Designing a minibinder against a Corynebacterium RluA family pseudouridine synthase

Target sequence: MVVNKPAGVPVHAGTGTRRGVIERIRDVYPDAELAHRIDKETSGALLIALNHAELRHLQRAFREQNVIRIYRAVVEGRWAGARDVKAPIARTPKTMVVSADGDDAHTRFRRVENRGPNTLVEAELITGRRHQIRVHAAHESHPIIGDRAYGSRTSAQRMFLHAYRLEFTLRNSERVVVTAPVREHKNRRS

Starting binder: QIDIKEFDELFGVDYNANYLEIILISLSKDGGVRARRVRVPLDDNLEADSKILKRKIRALESQ

Co-folded model of the target and the binder:
Amino acid sequence: MVVNKPAGVPVHAGTGTRRGVIERIRDVYPDAELAHRIDKETSGALLIALNHAELRHLQRAFREQNVIRIYRAVVEGRWAGARDVKAPIARTPKTMVVSADGDDAHTRFRRVENRGPNTLVEAELITGRRHQIRVHAAHESHPIIGDRAYGSRTSAQRMFLHAYRLEFTLRNSERVVVTAPVREHKNRRS
Amino acid sequence: QIDIKEFDELFGVDYNANYLEIILISLSKDGGVRARRVRVPLDDNLEADSKILKRKIRALESQ
Repeated sequence: MVVNKPAGVPVHAGTGTRRGVIERIRDVYPDAELAHRIDKETSGALLIALNHAELRHLQRAFREQNVIRIYRAVVEGRWAGARDVKAPIARTPKTMVVSADGDDAHTRFRRVENRGPNTLVEAELITGRRHQIRVHAAHESHPIIGDRAYGSRTSAQRMFLHAYRLEFTLRNSERVVVTAPVREHKNRRS
Repeated sequence: QIDIKEFDELFGVDYNANYLEIILISLSKDGGVRARRVRVPLDDNLEADSKILKRKIRALESQ
């Protein structure tokens, strides 16, 4: 199952929230589990295992780097070309930071288009550390628009980060590509 | 500057609406992959959300 999560909805129960996405899915699929997570303020594609066999398969796929995760974000400033960011991430009491003593973290960025003084980028998660895209974008001096925790100075009504595309393999070896939302092949020209 | 509505419309997310978009992925009898989509409203009434979710998923599974 893939869910296109709105921004501001947590993936699971936590402080101040009794029911997130996974608890609601468990009303229909009691054995449902999160195969990965996205931040509360991030919108887009969330992959959910409906049973324990699917969970084991997807967890293995994540460990082997066989799940492709593509995000789209608007970052502050003009982002030039592609950047391959390999910067370990550590936890602090308030936020995540780049630190040599942190866990290995790897994000691939590319420019999609300029958006006035800002840039629409794609970010591929090679690893999946907490706040990884947010931390790595800020580390590159291009914080995500609306991401005040990581140094955005642009006023915005949300964080401009979206989990755009998932690519993964089913247990029968079929390859699946899902975009949030699902896209038609034909473009209407106006 | 990028308008929040323009960003959300680009990705099919309504800025002012609370809903889950659910994509069910199933294997067909012929070994193919089928993707089906349903939208479930979110509100502060968790029981109403659960009933709507169950109804929409059951309708989707029944073909």

The structures and binding outcomes described here all come from computation, and none has been measured.

What does glutamine in place of Ile4 do in the binder's first helix? The starting design cannot be placed reliably on the target, so Ile4 has no contacts to describe. This candidate is a better predicted binder and becomes the template, the design on which further substitutions are made. It now has a defined pose, though Gln4 only brushes the target's Gln157 and Arg158, which hardly explains the gain.

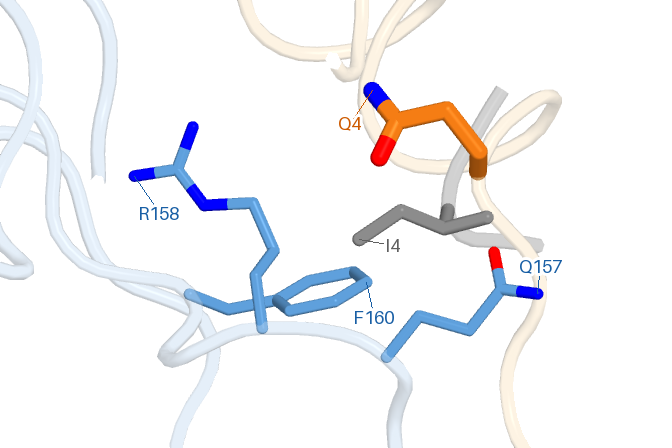
Glutamine in place of Ile4 near the target's Gln157, Arg158 and Phe160, with the old side chain gray, the new one orange and target residues blue. Here and below, any dashes link polar atoms that lie close in one sampled model; some don't hold up in repeat predictions, and the text doesn't count them.

How about valine in place of Ile25 and asparagine in place of Lys54? Ile25, on the binder's first strand, lies against the target's Leu170 and Val176, while Lys54, on its second helix, meets the target's Asp27 and Val28. Computed binding goes down, and the pose becomes uncertain. Both side chains are shorter, so either may fall short of its partners.

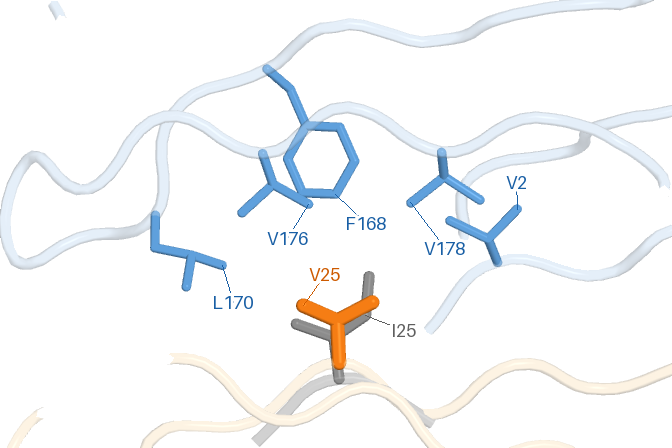
Valine in place of Ile25, with the target's Phe168, Leu170, Val176 and Val178.

What happens with histidine in place of Phe11 and phenylalanine in place of Leu20? From the first helix, Phe11 rests on the target's Arg72, Ala73, Leu120 and His162. Leu20, on the first strand, touches the target's Val3 and Val21. The pair is expected to reduce affinity, and no reliable pose emerges. Histidine may be too polar for its site, or phenylalanine too bulky.

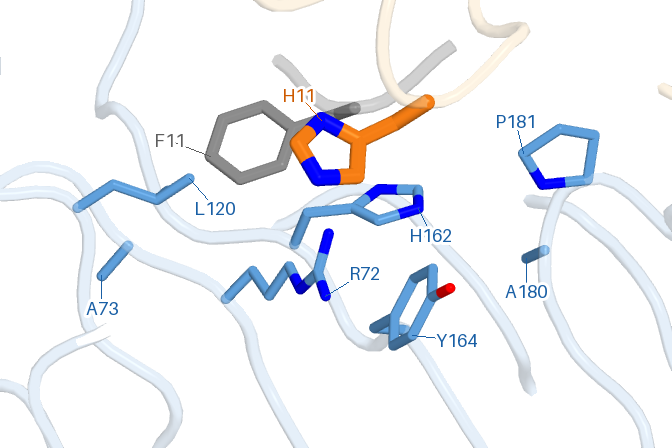
Histidine in place of Phe11, with the target's Arg72, Ala73, Leu120 and His162.

Does the first strand suit methionine in place of Tyr19 and tyrosine in place of Ile23? Tyr19 grazes the target's Pro6, while Ile23 contacts the target's Val2 and forms a backbone hydrogen bond with it. The result is a poorer predicted binder, with no dependable placement. A large ring at position 23 could crowd the strand pairing, although Met19 may contribute.

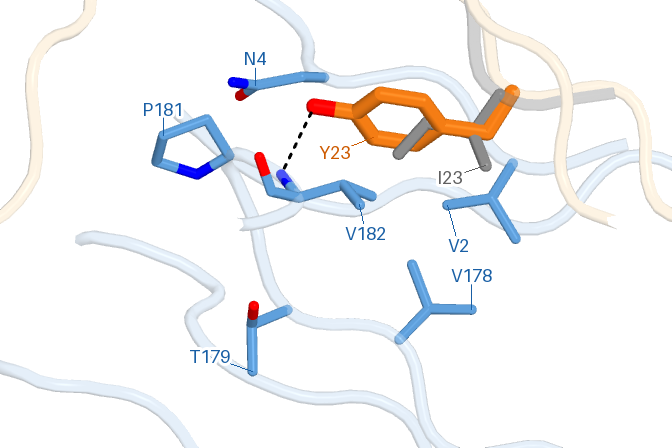
Tyrosine in place of Ile23, with the target's Val2, Asn4, Val178 and Val182.

What about leucine in place of Ile2 and isoleucine in place of Leu10? Ile2, in the binder's opening loop, sits on the target's Ile145 and Phe160, and Leu10, in the first helix, leans on the target's Arg115. Predicted affinity hardly moves, so the template stays. Leu2 keeps the old partners and adds contacts along the target's Ser155 to Gln157, while Ile10 also reaches the target's Val74 and Leu120. Both swaps preserve size and hydrophobicity, which probably matters more than the extra contacts.

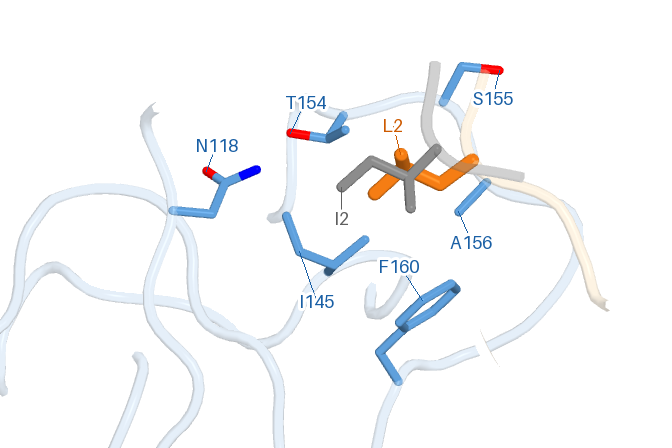
Leucine in place of Ile2, with the target's Ile145, Ser155, Ala156 and Phe160.

Can a binder loop take aspartate in place of Tyr15? The tyrosine lies against the target's Gln157 and Arg158 and hydrogen bonds to the backbone of the former. Computed binding is about the same, and the template is kept. Asp15 finds no lasting partner, and contacts shift around the binder's second helix. The tyrosine's interactions appear dispensable.

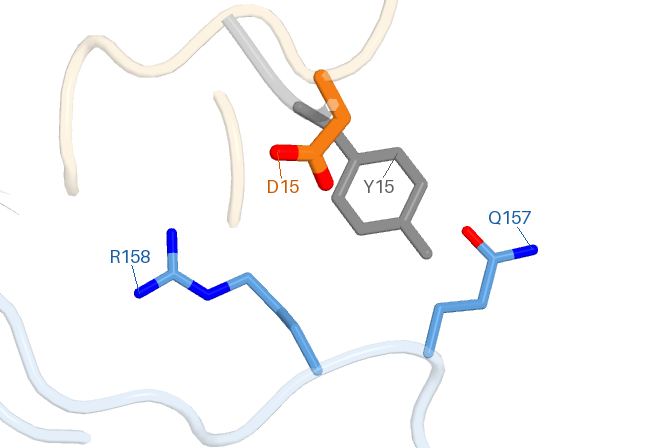
Aspartate in place of Tyr15, with the target's Gln157 and Arg158.

What comes of phenylalanine in place of Ile2 and glutamate in place of Asp49? Ile2 touches the target's Ile145 and Phe160, and Asp49, on the second helix, forms a salt bridge with the target's Arg24. This candidate is expected to be a much stronger binder and becomes the template. Phe2 extends its reach to the target's Val74 and Asn118, while Glu49 keeps the salt bridge and also nestles against the arginine. The ring may fill a largely hydrophobic site more fully, and the longer acid may fit better, but their contributions cannot be separated.

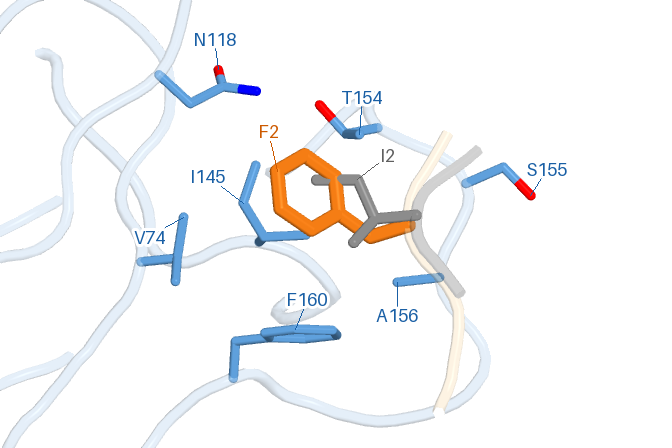
Phenylalanine in place of Ile2, with the target's Val74, Asn118, Ile145 and Phe160.

Does methionine in place of Gln1 matter? At the tip of the binder, Gln1 only skims the target's Thr154. Predicted binding is essentially unchanged, and glutamine stays. Met1 makes similarly light contact with the target's Ser155, probably burying too little surface to count.

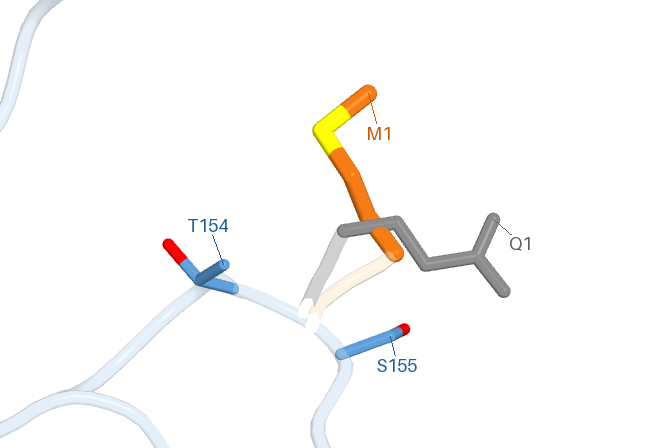
Methionine in place of Gln1, with the target's Thr154 and Ser155.

How do tyrosine in place of Phe2 and aspartate in place of Glu21 fare? Phe2 sits among the target's Val74, Asn118, Ile145 and Phe160. Glu21, on the first strand, holds the target's Asn4 through packing and through both backbone and side-chain hydrogen bonds. Computed binding goes down sharply. Tyr2 gains a hydrogen bond to the target's Asn118 but leaves Val74, and Asp21 keeps only the backbone link. The shorter acid may not reach, or the added hydroxyl may be costly to bury.

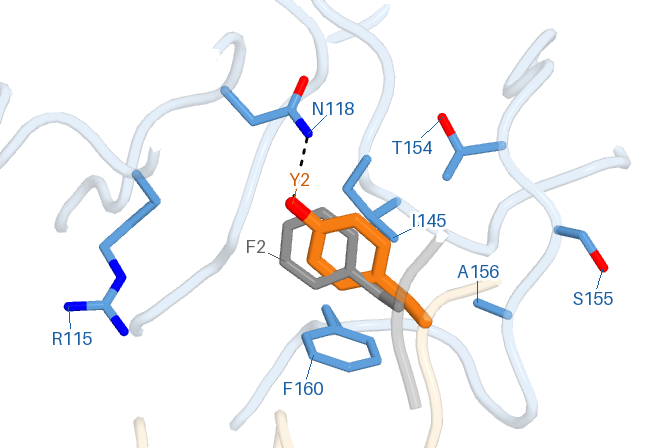
Tyrosine in place of Phe2, with the target's Asn118, Ile145, Thr154 and Phe160.

What if methionine in place of Gln1 comes with threonine in place of Asp3? These opening loop residues make only glancing contact, with the target's Thr154 and Phe160 respectively. Expected affinity stays level, and neither substitution is carried forward. Met1 now lies along the target's Ser155 to Gln157 and Thr3 meets Gln157, but the binder's Phe2 trades the target's Val74 and Asn118 for that same loop. Gains and losses may cancel.

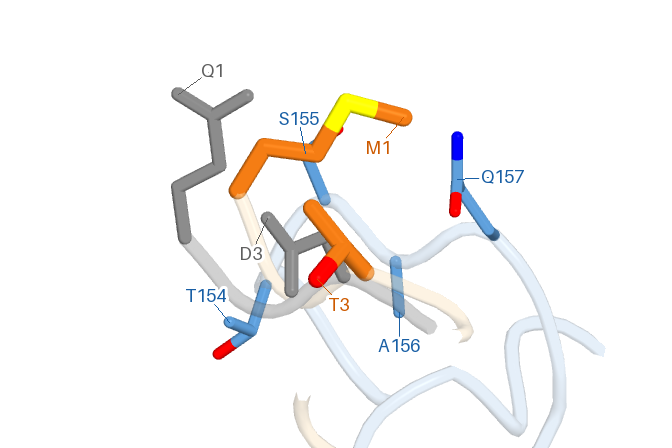
Methionine in place of Gln1 and threonine in place of Asp3, with the target's Thr154 to Gln157.

What follows from asparagine in place of Glu21 and proline in place of Arg37? Glu21 hydrogen bonds to the target's Asn4, and Arg37, on the second strand, rests on the target's Val182. The candidate is a far poorer predicted binder. Asn21, like aspartate, retains just the backbone bond, and Pro37 has no steady contact. Length may therefore matter at position 21, though proline, lacking a backbone NH, could also disrupt its strand.

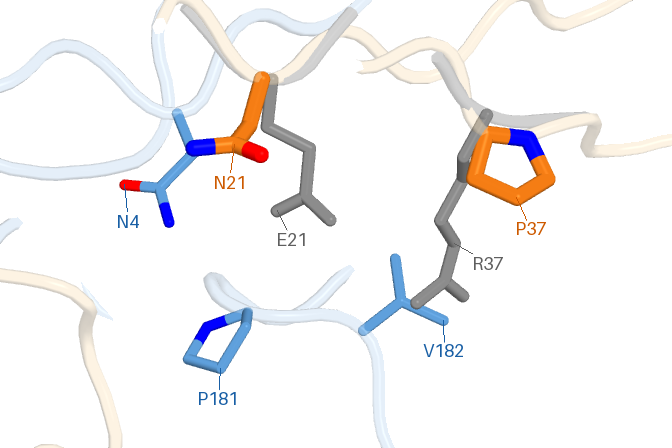
Asparagine in place of Glu21 and proline in place of Arg37, with the target's Asn4, Pro181 and Val182.

Is there room for glutamine in place of Leu10 and asparagine in place of Leu27? Leu10 touches the target's Arg115, and Leu27, on the first strand, touches the target's Leu170 and Asn172. Computed binding holds roughly steady, leaving the template as it is. Gln10 hydrogen bonds to that arginine and Asn27 to that asparagine. With polar partners available, hydrogen bonding can apparently stand in for packing.

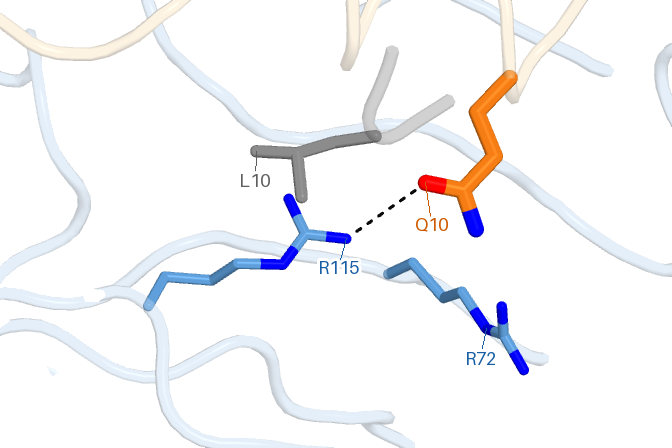
Glutamine in place of Leu10 near the target's Arg72 and Arg115, with the old binder overlaid on the new pose.

What is the effect of valine in place of Leu20 and valine in place of Arg37? Leu20 now lies against the target's Val3 and Pro6, and Arg37 against the target's Val182. Together the substitutions are expected to reduce affinity greatly. Val37 keeps its contact, whereas Val20 only grazes the target's Val3, Asn4 and Pro6. Since phenylalanine also featured in a weaker candidate, leucine's particular size may matter here, although losing the arginine could hurt too.

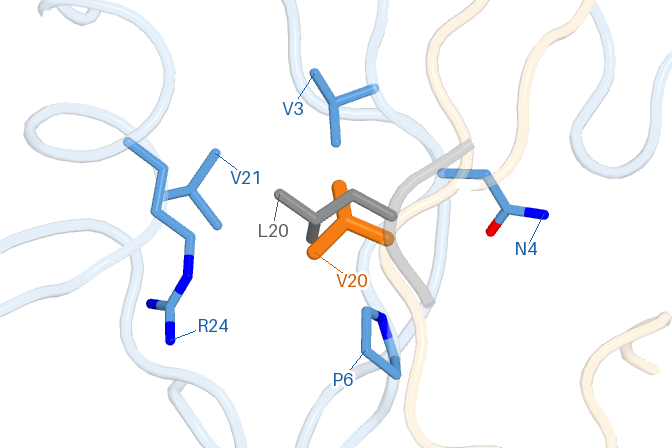
Valine in place of Leu20, with the target's Val3, Asn4, Pro6 and Val21.

How does threonine in place of Asp3 combine with isoleucine in place of Ala35? Asp3 skims the target's Phe160, and Ala35, on the second strand, has no regular target partner. Computed binding goes up, making this the template. Thr3 remains in light contact, while Ile35 just reaches the target's Val177, Val178 and Val182. Thr3 made no evident difference alongside Met1, which hints at Ile35, a hydrophobic residue that favors strands, but it is not tested alone.

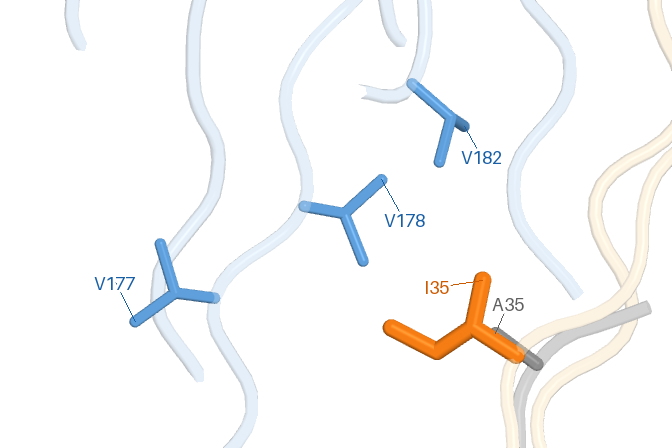
Isoleucine in place of Ala35, with the target's Val177, Val178 and Val182.

What do aspartate in place of Glu6 and aspartate in place of Tyr15 bring? In this template, neither Glu6 in the first helix nor Tyr15 in the following loop contacts the target consistently. The candidate is a comparable predicted binder and is not adopted. Asp6 touches the target's Phe160 and Asp15 stays free, suggesting that both positions are peripheral.

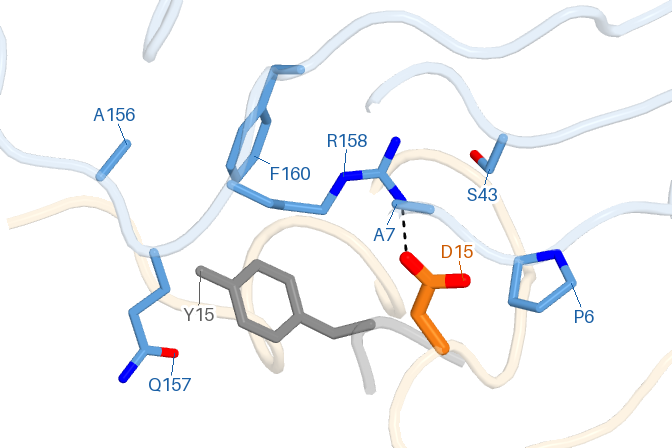
Aspartate in place of Tyr15, with the target's Ala156, Gln157, Arg158 and Phe160.

What about aspartate in place of Leu20 and lysine in place of Glu61? Leu20 covers the target's Val3 and Pro6, and Glu61, late in the second helix, hydrogen bonds to the target's Tyr29. This is expected to be a much weaker binder, and it has no reliable pose. A charge facing nonpolar residues is a likely cause, though lysine also cannot accept a hydrogen bond as glutamate can.

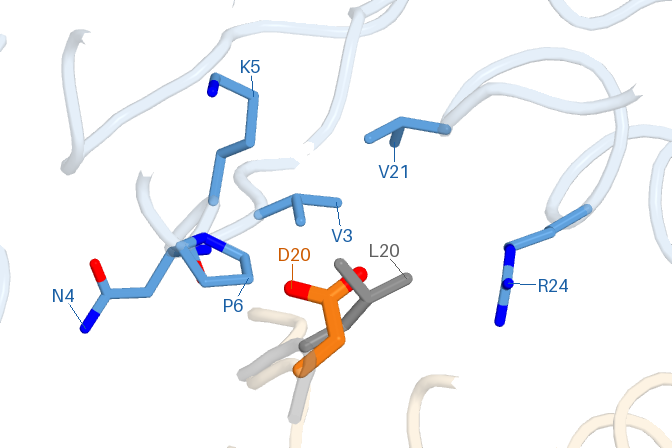
Aspartate in place of Leu20, with the target's Val3, Pro6, Val21 and Arg24.

How does the binder respond to isoleucine in place of Gly12 and leucine in place of Ile25? Gly12, in a loop, brushes the target's Pro181, while Ile25 sits among the target's Phe168, Leu170, Val176 and Val178. The substitutions are expected to reduce affinity. Ile12 gains a backbone hydrogen bond to the target's Val182 and contact with Arg183, but Leu25 retains only Phe168. Taken with the valine candidate, this suggests that isoleucine's shape fits best, though replacing a flexible glycine may also strain the loop.

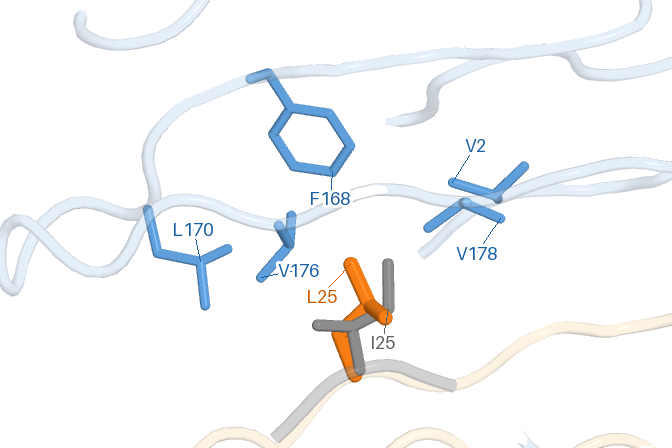
Leucine in place of Ile25, with the target's Phe168, Leu170, Val176 and Val178.

The best design overall carries Phe2, Thr3, Gln4, Ile35 and Glu49. It has a confidently modelled interface and is a far better predicted binder than the start.

Final binder: QFTQKEFDELFGVDYNANYLEIILISLSKDGGVRIRRVRVPLDDNLEAESKILKRKIRALESQ

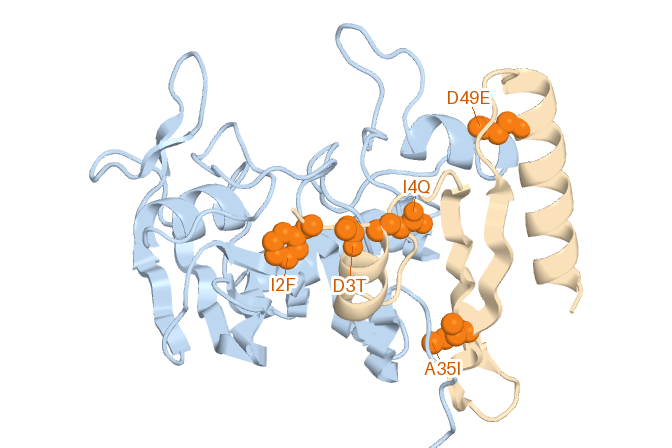
The final complex, with the target pale blue, the binder pale orange and side chains that differ from the start as orange spheres.

The predictions favor a binder whose first strand pairs with the target's Val2 and Asn4. Along it they favor leucine at position 20, glutamate at 21, and isoleucine at 23 and at 25, the latter filling the hydrophobic patch around the target's Phe168 and Leu170. Phenylalanine suits position 2, against the target's Ile145 and Phe160, and position 11, against Leu120 and His162. The second helix offers Glu49 to the target's Arg19 and Arg24, lays Leu53, Lys54 and Ile57 on the target's Val28, and links Glu61 to the target's Tyr29. Glutamine at position 4 and, less certainly, isoleucine at 35 are favored despite their light contacts.

Binder positions 1, 6, 10, 15 and 27 appear tolerant. The predictions argue against changing the size or polarity of Leu20, shortening Glu21, reshaping Ile25, putting tyrosine at 2 or 23, histidine at 11, or replacing Arg37. Each of these warnings comes from paired substitutions, so the blame on any single residue remains an inference.